Engineer: The target is the antitoxin Xre/MbcA/ParS-like toxin-binding domain-containing protein from Shewanella: MVIFMTTKDLSACDLLRKACDIYKGDRSLAESLFNSDVPALGNKKPNDLLGSPEGRQQVNELLNKMECGEFS

The starting antibody Fv, numbered sequentially along each chain, is: VH: QVQLVQSGAEVKKPGASVKVSCKASGYDFTLRALNWVRQAPGQGLEWMGEILPIINISYYDEKFQGRVTMTRDTSISTAYMELSRLRSDDTAVYYCARAVGSQGRSFDYWGQGTTVTVSS VL: DIQMTQSPSFLSASVGDRVTITCRASQSIESYLAWYQQKPEKAPKRLIYKASTLDSGVPSRFSGSGSGTEFTLTISSLQPEDFATYYCQQSYGREDTFGQGTKLEIK

The two are predicted to dock like this:
């Protein structure tokens, strides 16, 4: 299967930066998030998912959900 | 639909503690910050602090530091605010409120309020 | 700590009037400003977020404007149900801060 490169394939560093932005630039909160068991990730840590494209996509989807309002 | 349902009214003596609960439904509890705001009789709104349920980290207004603890239990989508060493001027209605990042962290849904009366 | 000052603290007006409430921040809060309406013995209800975005279900007679340090809430034609207390709130800083409130009463 051929996987096309997209503009949304974020590196681990990019994902941490995105998390920092969510926390008003607070790197320590972003790092705490990445080292926490997250229910929305099946109680996995974001840090443990950064090694694969699929894991990074899961983390990116989490971060998108954290930024968005509720759909009704 | 999003709802925040708080525990019932409390009457306490000075020096005691109170723990107010806020049960969330209609959204993923872990993905939104919850805030606690109180209002003394005839007075304005006073922000007390927030909890980030996803990472279980809380941040408090300086004036409550050392007396307030905000916690959560993600298995039942419930946040808690505990205020210790109560004084008569802690008599107030206590609200929980949800913040949304894309909406400037303003509070889109509020609980119904919990009246805490501290009397000697 | 970012201080929020509302004016006026008290406003008496008639149905049909145009009213303006202002809120001033002690430092720039960009557009991280919300307006709430509170009726007696009720939880506050958000009207406006990010300074000027009207919340879902809020009548179009309400509008917000401003950025930086000075913000206004306007009700273009006051209705009987609009008599309430109004609060601004900044969410730019680490700690949130409310203005002291503006009580709007029937003249």
């Amino acid at each position: 299967m051929v996987i096309f490169m997209t503009t949304k394939d974020l590196s681990a560093c990019d994902l941490l930066r995105k998390a920092c932005d969510i926390y008003k630039g607070d790197r320590s909160l972003a790092e705490s998030l990445f080292n926490s068991d997250v229910p929305a990730l099946g109680n996995k840590k974001p840090n443990d998912l950064l090694g694969s494209p699929e894991g990074r996509q899961q983390v990116n989807e989490l971060l998108n959900k954290m930024e968005c309002g509720e759909f009704s | 639909q999003v709802q925040l349902v708080q525990s019932g009214a409390e009457v306490k003596k000075p020096g005691a503690s109170v723990k107010v609960s806020c049960k969330a439904s209609g959204y993923d509890f872990t993905l939104r910050a919850l805030n606690w705001v109180r209002q003394a009789p005839g007075q304005g709104l006073e922000w007390m602090g927030e909890i980030l349920p996803i990472i279980n980290i809380s941040y408090y207004d300086e004036k409550f530091q050392g007396r307030v603890t905000m916690t959560r239990d993600t298995s039942i989508s419930t946040a808690y605010m505990e205020l210790s060493r109560l004084r008569s001027d802690d008599t107030a209605v206590y609200y929980c409120a949800r913040a949304v990042g894309s909406q400037g962290r303003s509070f889109d849904y509020w609980g119904q309020g919990t009246t805490v009366t501290v009397s000697s | 700590d970012i201080q929020m000052t509302q004016s006026p603290s008290f406003l008496s007006a008639s149905v049909g009037d145009r009213v303006t409430i202002t809120c001033r921040a002690s430092q720039s809060i960009e557009s991280y400003l919300a307006w709430y309406q509170q009726k007696p013995e009720k939880a506050p209800k958000r009207l406006i977020y990010k300074a000027s975005t009207l919340d879902s279900g809020v009548p179009s007679r309400f509008s917000g404007s401003g950025s930086g340090t000075e913000f206004t809430l306007t009700i273009s034609s006051l209705q009987p149900e609009d008599f309430a207390t109004y609060y601004c709130q900044q969410s730019y800083g680490r700690e949130d801060t409310f203005g002291q409130g503006t009580k709007l009463e029937i003249k």

Analyst: All structures and outcomes here are computed predictions, assessed at the binding interface rather than measured.

Engineer: What does heavy-chain D28P do in CDR-H1?

Analyst: It ranks lower than the starting design, our reference. Asp28 only grazes target Ala40 and Glu70, and with proline the complex cannot be modelled confidently. Such faint contacts explain little, though proline may restrict the loop's backbone unfavorably.

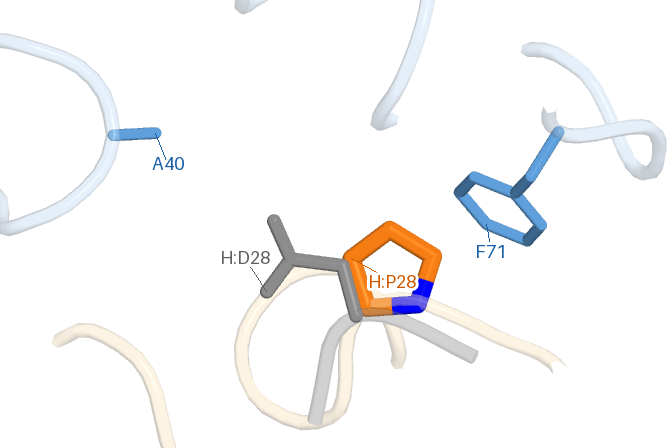
Heavy-chain D28P is shown with the old side chain in gray, the new one in orange, and target Ala40 and Phe71 in blue. These views use one predicted model apiece and draw its polar contacts as dashes; a bond that most other predictions lack is treated as absent in the text.

Engineer: How about heavy-chain I54W with S102R?

Analyst: The pair is predicted to diminish binding. Ile54 in CDR-H2 rests against hydrophobic target residues Leu33, Val38 and Met66, while Ser102 in CDR-H3 hydrogen-bonds to the backbone of target Glu67. Neither new residue is reliably placed. Both are bulkier, so either could crowd its site.

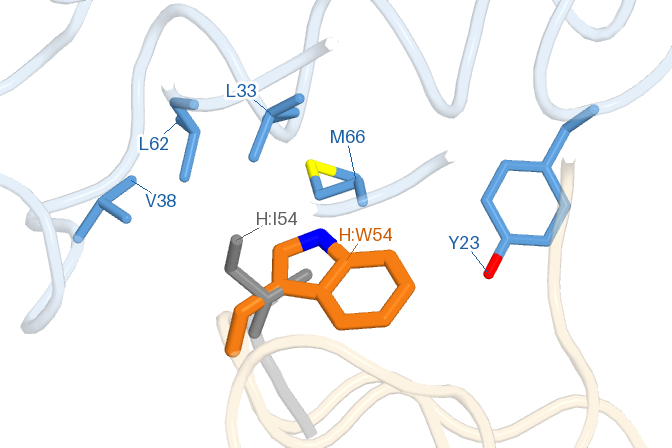
Heavy-chain I54W appears among target Tyr23, Leu33, Val38, Leu62 and Met66.

Engineer: And heavy-chain R32L together with L52S?

Analyst: That design scores below the reference. Arg32 in CDR-H1 hydrogen-bonds to the target backbone at Lys65 and Cys68, and Leu52 in CDR-H2 lies against target Tyr23. The new geometry is uncertain. A leucine side chain cannot make those bonds, and serine offers little nonpolar surface, but their effects cannot be separated here.

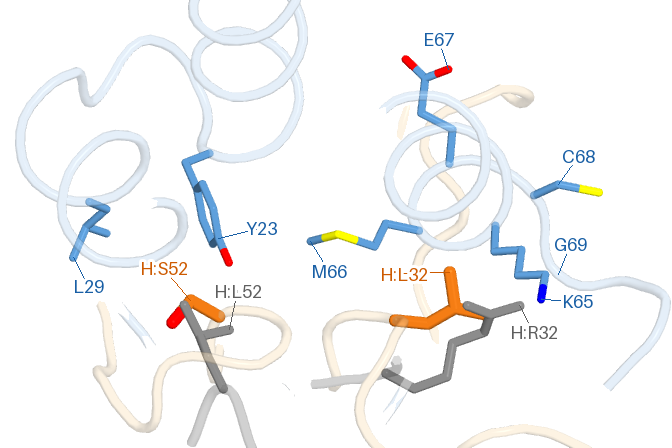
Heavy-chain R32L and L52S are drawn with target Tyr23, Leu29 and Lys65 through Gly69.

Engineer: What happens with heavy-chain D28M and R105D?

Analyst: The rank is about the same. Met28 reaches target Phe71. In CDR-H3, Arg105 holds a positive charge against target Lys24, also positive; aspartate removes that conflict but finds no stable contact. Heavy-chain Tyr27 also loses target Glu70, and heavy-chain Arg32 loses its bonds to the target backbone, so gains and losses may cancel. Neither replacement is kept.

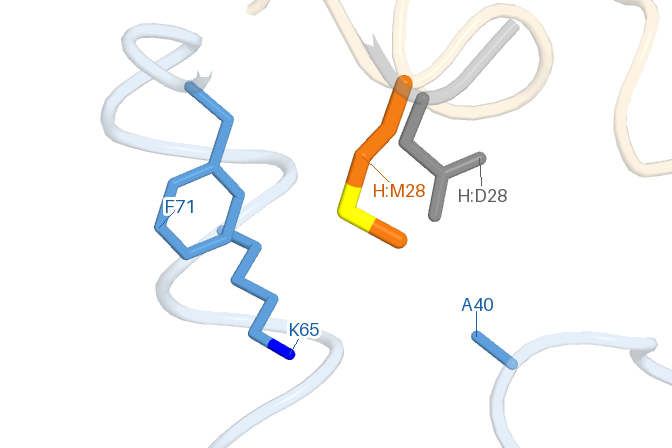
Heavy-chain D28M is shown near target Ala40, Lys65 and Phe71.

Engineer: Where does heavy-chain Y27R rank?

Analyst: Roughly level with the reference, which stays. Tyr27 in CDR-H1 leans on target Glu70, whereas arginine makes no lasting target contact despite its complementary charge. This suggests that the tyrosine contact contributes little.

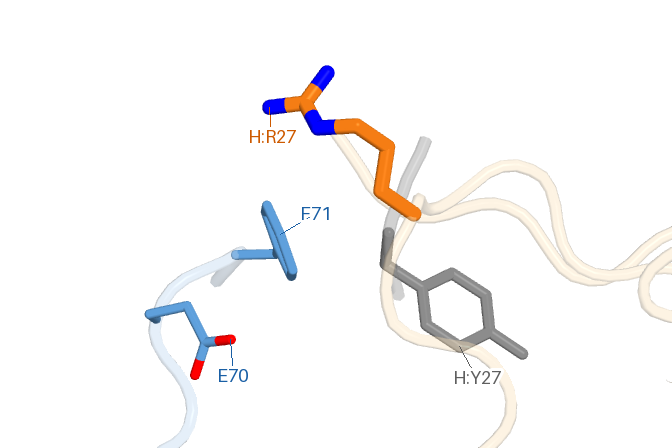
Heavy-chain Y27R appears with target Glu70 and Phe71.

Engineer: What about heavy-chain I55S?

Analyst: It is expected to be a weaker binder. Ile55 in CDR-H2 covers Ser32 and Leu33 on a target helix. The serine design has no dependable predicted arrangement, but a small polar side chain plausibly leaves that surface poorly covered.

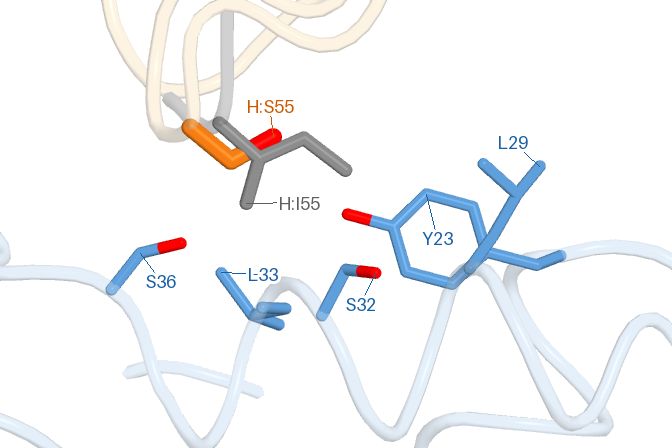
Heavy-chain I55S is drawn beside target Tyr23, Leu29, Ser32, Leu33 and Ser36.

Engineer: Suppose heavy-chain L31R and I54M come together.

Analyst: They rank worse. Leu31 in CDR-H1 nestles against target Lys65 and Met66, and Ile54 shares that methionine. Where the new side chains settle is unclear. Arginine could bring positive charge near the lysine, and flexible methionine may fit less snugly than branched isoleucine; either could be responsible.

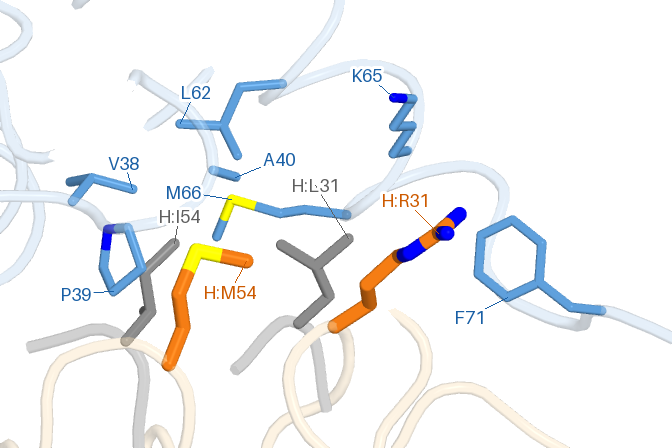
Heavy-chain L31R and I54M are shown with target Val38, Pro39, Ala40, Leu62, Lys65, Met66 and Phe71.

Engineer: And heavy-chain L31Y alone?

Analyst: This replacement is predicted to diminish binding. Leucine's fit against target Lys65 and Met66 gives way to an uncertain model. The site may prefer leucine's size and aliphatic shape to a larger aromatic ring.

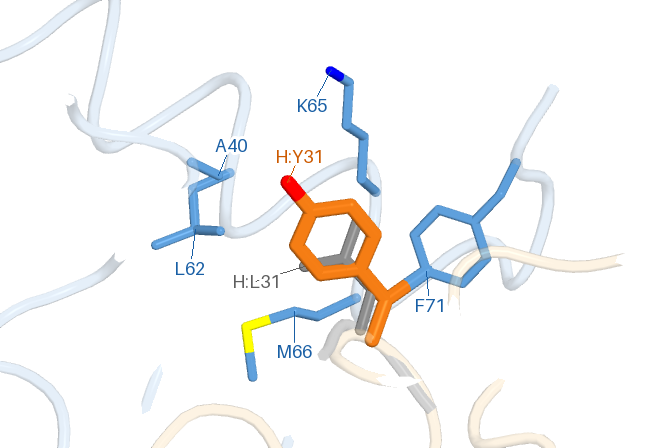
Heavy-chain L31Y appears among target Ala40, Leu62, Lys65, Met66 and Phe71.

Engineer: How does heavy-chain L52V fare?

Analyst: It scores below the reference. Valine remains hydrophobic but is shorter, so it may fail to reach target Tyr23 as leucine does. That is an inference, since its placement is unreliable.

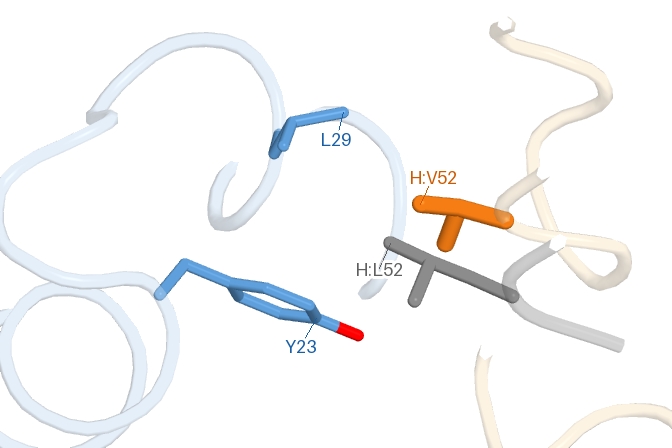
Heavy-chain L52V is drawn with target Tyr23 and Leu29.

Engineer: What does light-chain S91G do?

Analyst: The ranking hardly moves, and the reference stands. This CDR-L3 residue hydrogen-bonds to target Lys24 through its backbone, which glycine also does. Elsewhere, heavy-chain Tyr27 loses target Glu70 and heavy-chain Ser102 loses its hydrogen bonds to target Glu67. The contacts do not explain why those losses cost so little.

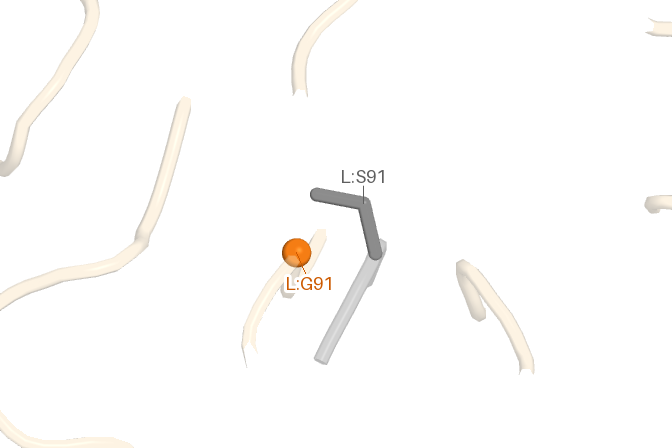
Light-chain S91G is shown with no target residue near enough to draw.

Engineer: And next door, light-chain Y92G?

Analyst: It scores on a par with the reference and is not carried forward. Tyrosine and glycine both merely brush target Lys24, so the ring seems to add little. The contact between heavy-chain Tyr27 and target Glu70 disappears again.

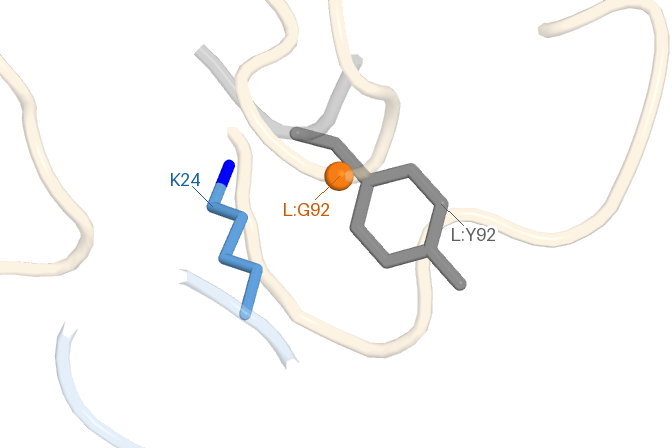
Light-chain Y92G appears beside target Lys24.

Engineer: What if heavy-chain Y27R is paired with I57L?

Analyst: That design ranks lower. In the reference, Tyr27 meets target Glu70 and Ile57 in CDR-H2 meets target Leu29; the new contacts cannot be assigned with confidence. Because Y27R alone is about neutral, suspicion falls on the altered branching at position 57, or on the combination.

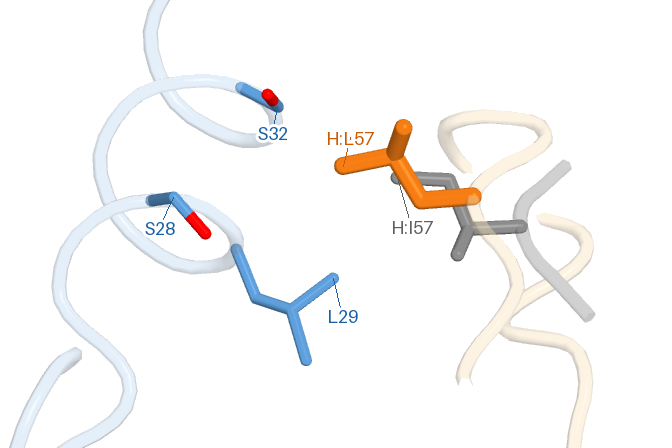
Heavy-chain I57L is drawn near target Ser28, Leu29 and Ser32.

Engineer: How about heavy-chain D28M with L31V?

Analyst: A weaker binder is expected. Asp28 is peripheral, while Leu31 sits against target Lys65 and Met66, and neither replacement has a trustworthy placement. Valine may be too short. Its effect is not isolated, but the arginine, tyrosine and valine designs all fit a preference for leucine here.

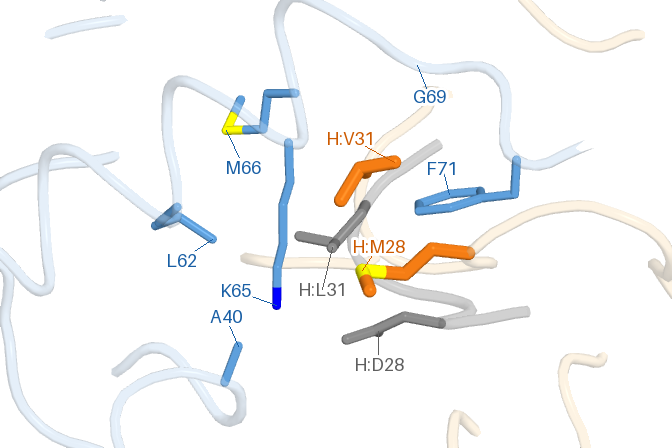
Heavy-chain D28M and L31V are shown with target Ala40, Leu62, Lys65, Met66, Gly69 and Phe71.

Engineer: What happens with heavy-chain R105Y?

Analyst: It is predicted to boost binding and becomes the reference. Tyrosine keeps arginine's packing against target Lys24 without the like charge, and adds a hydrogen bond to the backbone of target Ile22. The aspartate design also removes the positive charge but only ties, which suggests that keeping contact matters too, although D28M clouds that comparison.

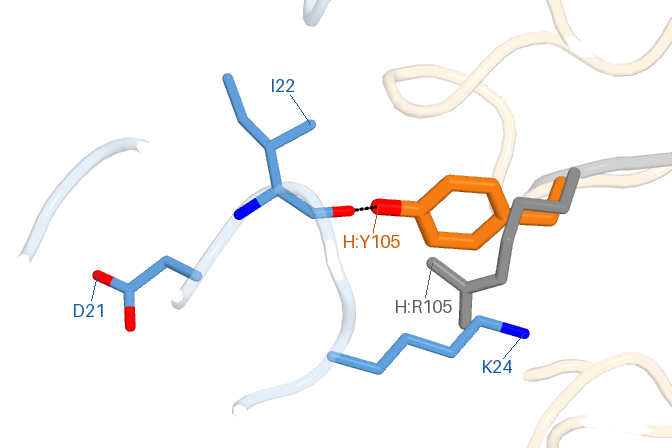
Heavy-chain R105Y appears with target Asp21, Ile22 and Lys24.

Engineer: On that reference, what do heavy-chain L52F and G101P do?

Analyst: Together they score far above it, and both are carried forward. Phe52 retains target Tyr23 and extends to target Leu29. In CDR-H3, Pro101 presses against target Glu67, which glycine scarcely reaches, and may also stiffen the loop. Heavy-chain Ile55, Ser102 and Tyr105 gain packing against target Tyr23, Glu67 and Ile22, respectively, though Ser102 loses a hydrogen bond to the backbone of target Gly69. A closer overall fit is the likely reason, and neither replacement can be credited alone.

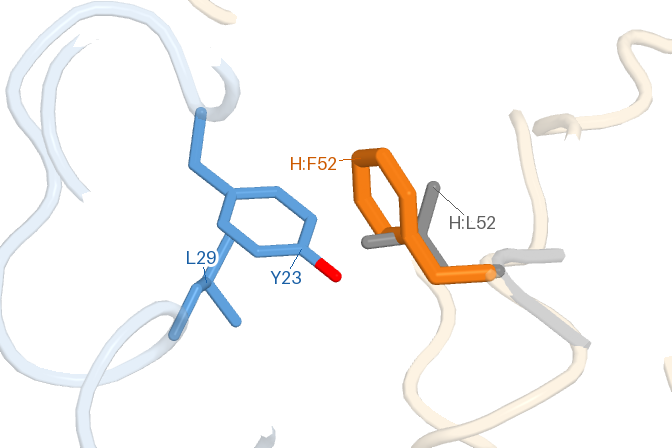
Heavy-chain L52F is drawn beside target Tyr23 and Leu29.

Engineer: Where does heavy-chain I57T land?

Analyst: About even with the new reference, so isoleucine stays. Threonine still contacts target Leu29, perhaps because it branches next to the backbone as isoleucine does and leucine does not. Light-chain Arg94 loses its salt bridge to target Asp26 without an evident net penalty.

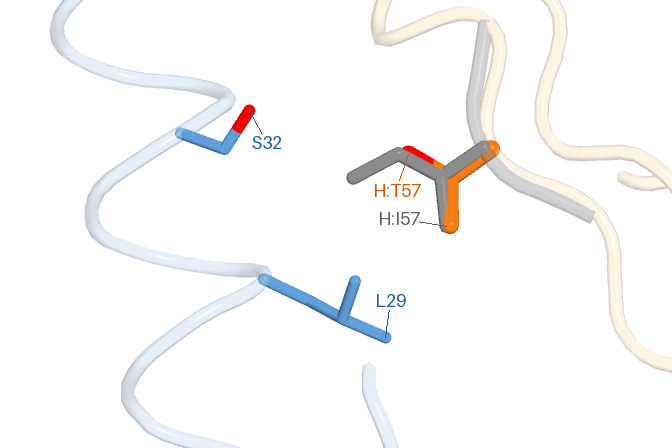
Heavy-chain I57T is shown with target Leu29 and Ser32.

Engineer: And heavy-chain T30L with R32L?

Analyst: This design ranks higher and becomes the reference. In CDR-H1, Leu30 keeps threonine's contact with target Pro39 while offering more nonpolar surface. Leu32 rests on target Gly69, giving up the hydrogen bonds that Arg32 by now makes to the target backbone at Lys65, Met66 and Cys68. Nonpolar packing may outweigh those bonds, though the replacements are not separated. R32L also appears in the lower-ranking design with L52S, so that result may reflect the serine or the different surroundings.

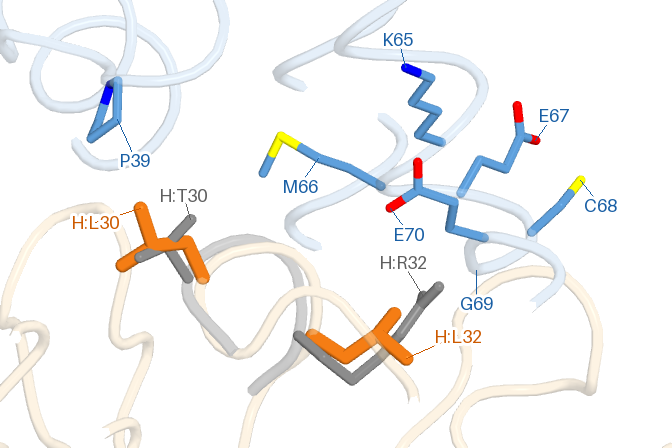
Heavy-chain T30L and R32L appear with target Pro39 and Lys65 through Glu70.

Engineer: Which design is best overall?

Analyst: The one carrying heavy-chain T30L, R32L, L52F, G101P and R105Y. It ranks far better than the start, with a confidently predicted interface, and its sequence is: VH: QVQLVQSGAEVKKPGASVKVSCKASGYDFLLLALNWVRQAPGQGLEWMGEIFPIINISYYDEKFQGRVTMTRDTSISTAYMELSRLRSDDTAVYYCARAVPSQGYSFDYWGQGTTVTVSS VL: DIQMTQSPSFLSASVGDRVTITCRASQSIESYLAWYQQKPEKAPKRLIYKASTLDSGVPSRFSGSGSGTEFTLTISSLQPEDFATYYCQQSYGREDTFGQGTKLEIK

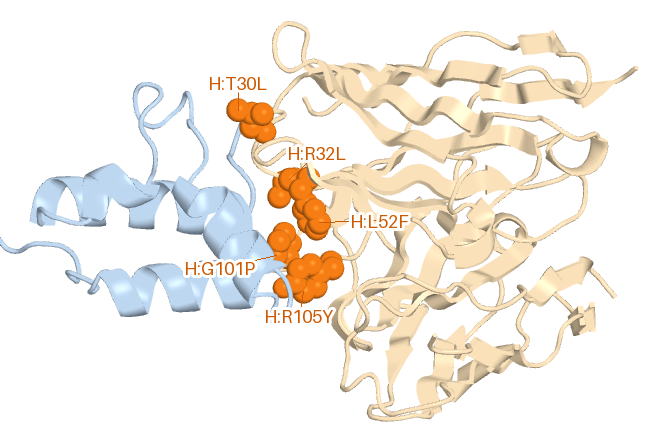
The whole final complex shows the target in pale blue, the binder in pale orange, and side chains that differ from the start as orange spheres.

Engineer: So what does this target want from a binder?

Analyst: The predictions favor a closely fitted hydrophobic heavy-chain surface. That means leucine at 31 against target Lys65 and Met66, an aromatic ring at 52 against target Tyr23 and Leu29, and isoleucines at 54 and 55 around target Leu33. Position 57 accepts isoleucine or threonine. Leucines at 30 and 32 are favored as a pair, as is Pro101 with Phe52, while heavy-chain Ser102 bonds to the backbone of target Glu67.

Beside target Lys24, they favor a neutral aromatic that can hydrogen-bond, heavy-chain Tyr105. The light-chain backbone at 91 and 93 and a salt bridge from light-chain Asp96 also hold that lysine. Heavy-chain 27 and light-chain 91 and 92 tolerate the replacements tried.

On the heavy chain, the predictions argue against positive charge at 105, proline at 28, smaller side chains at 52 or 55, and tyrosine at 31. Less certainly, because the evidence comes from pairs, they also disfavor other departures from Leu31 and Ile54.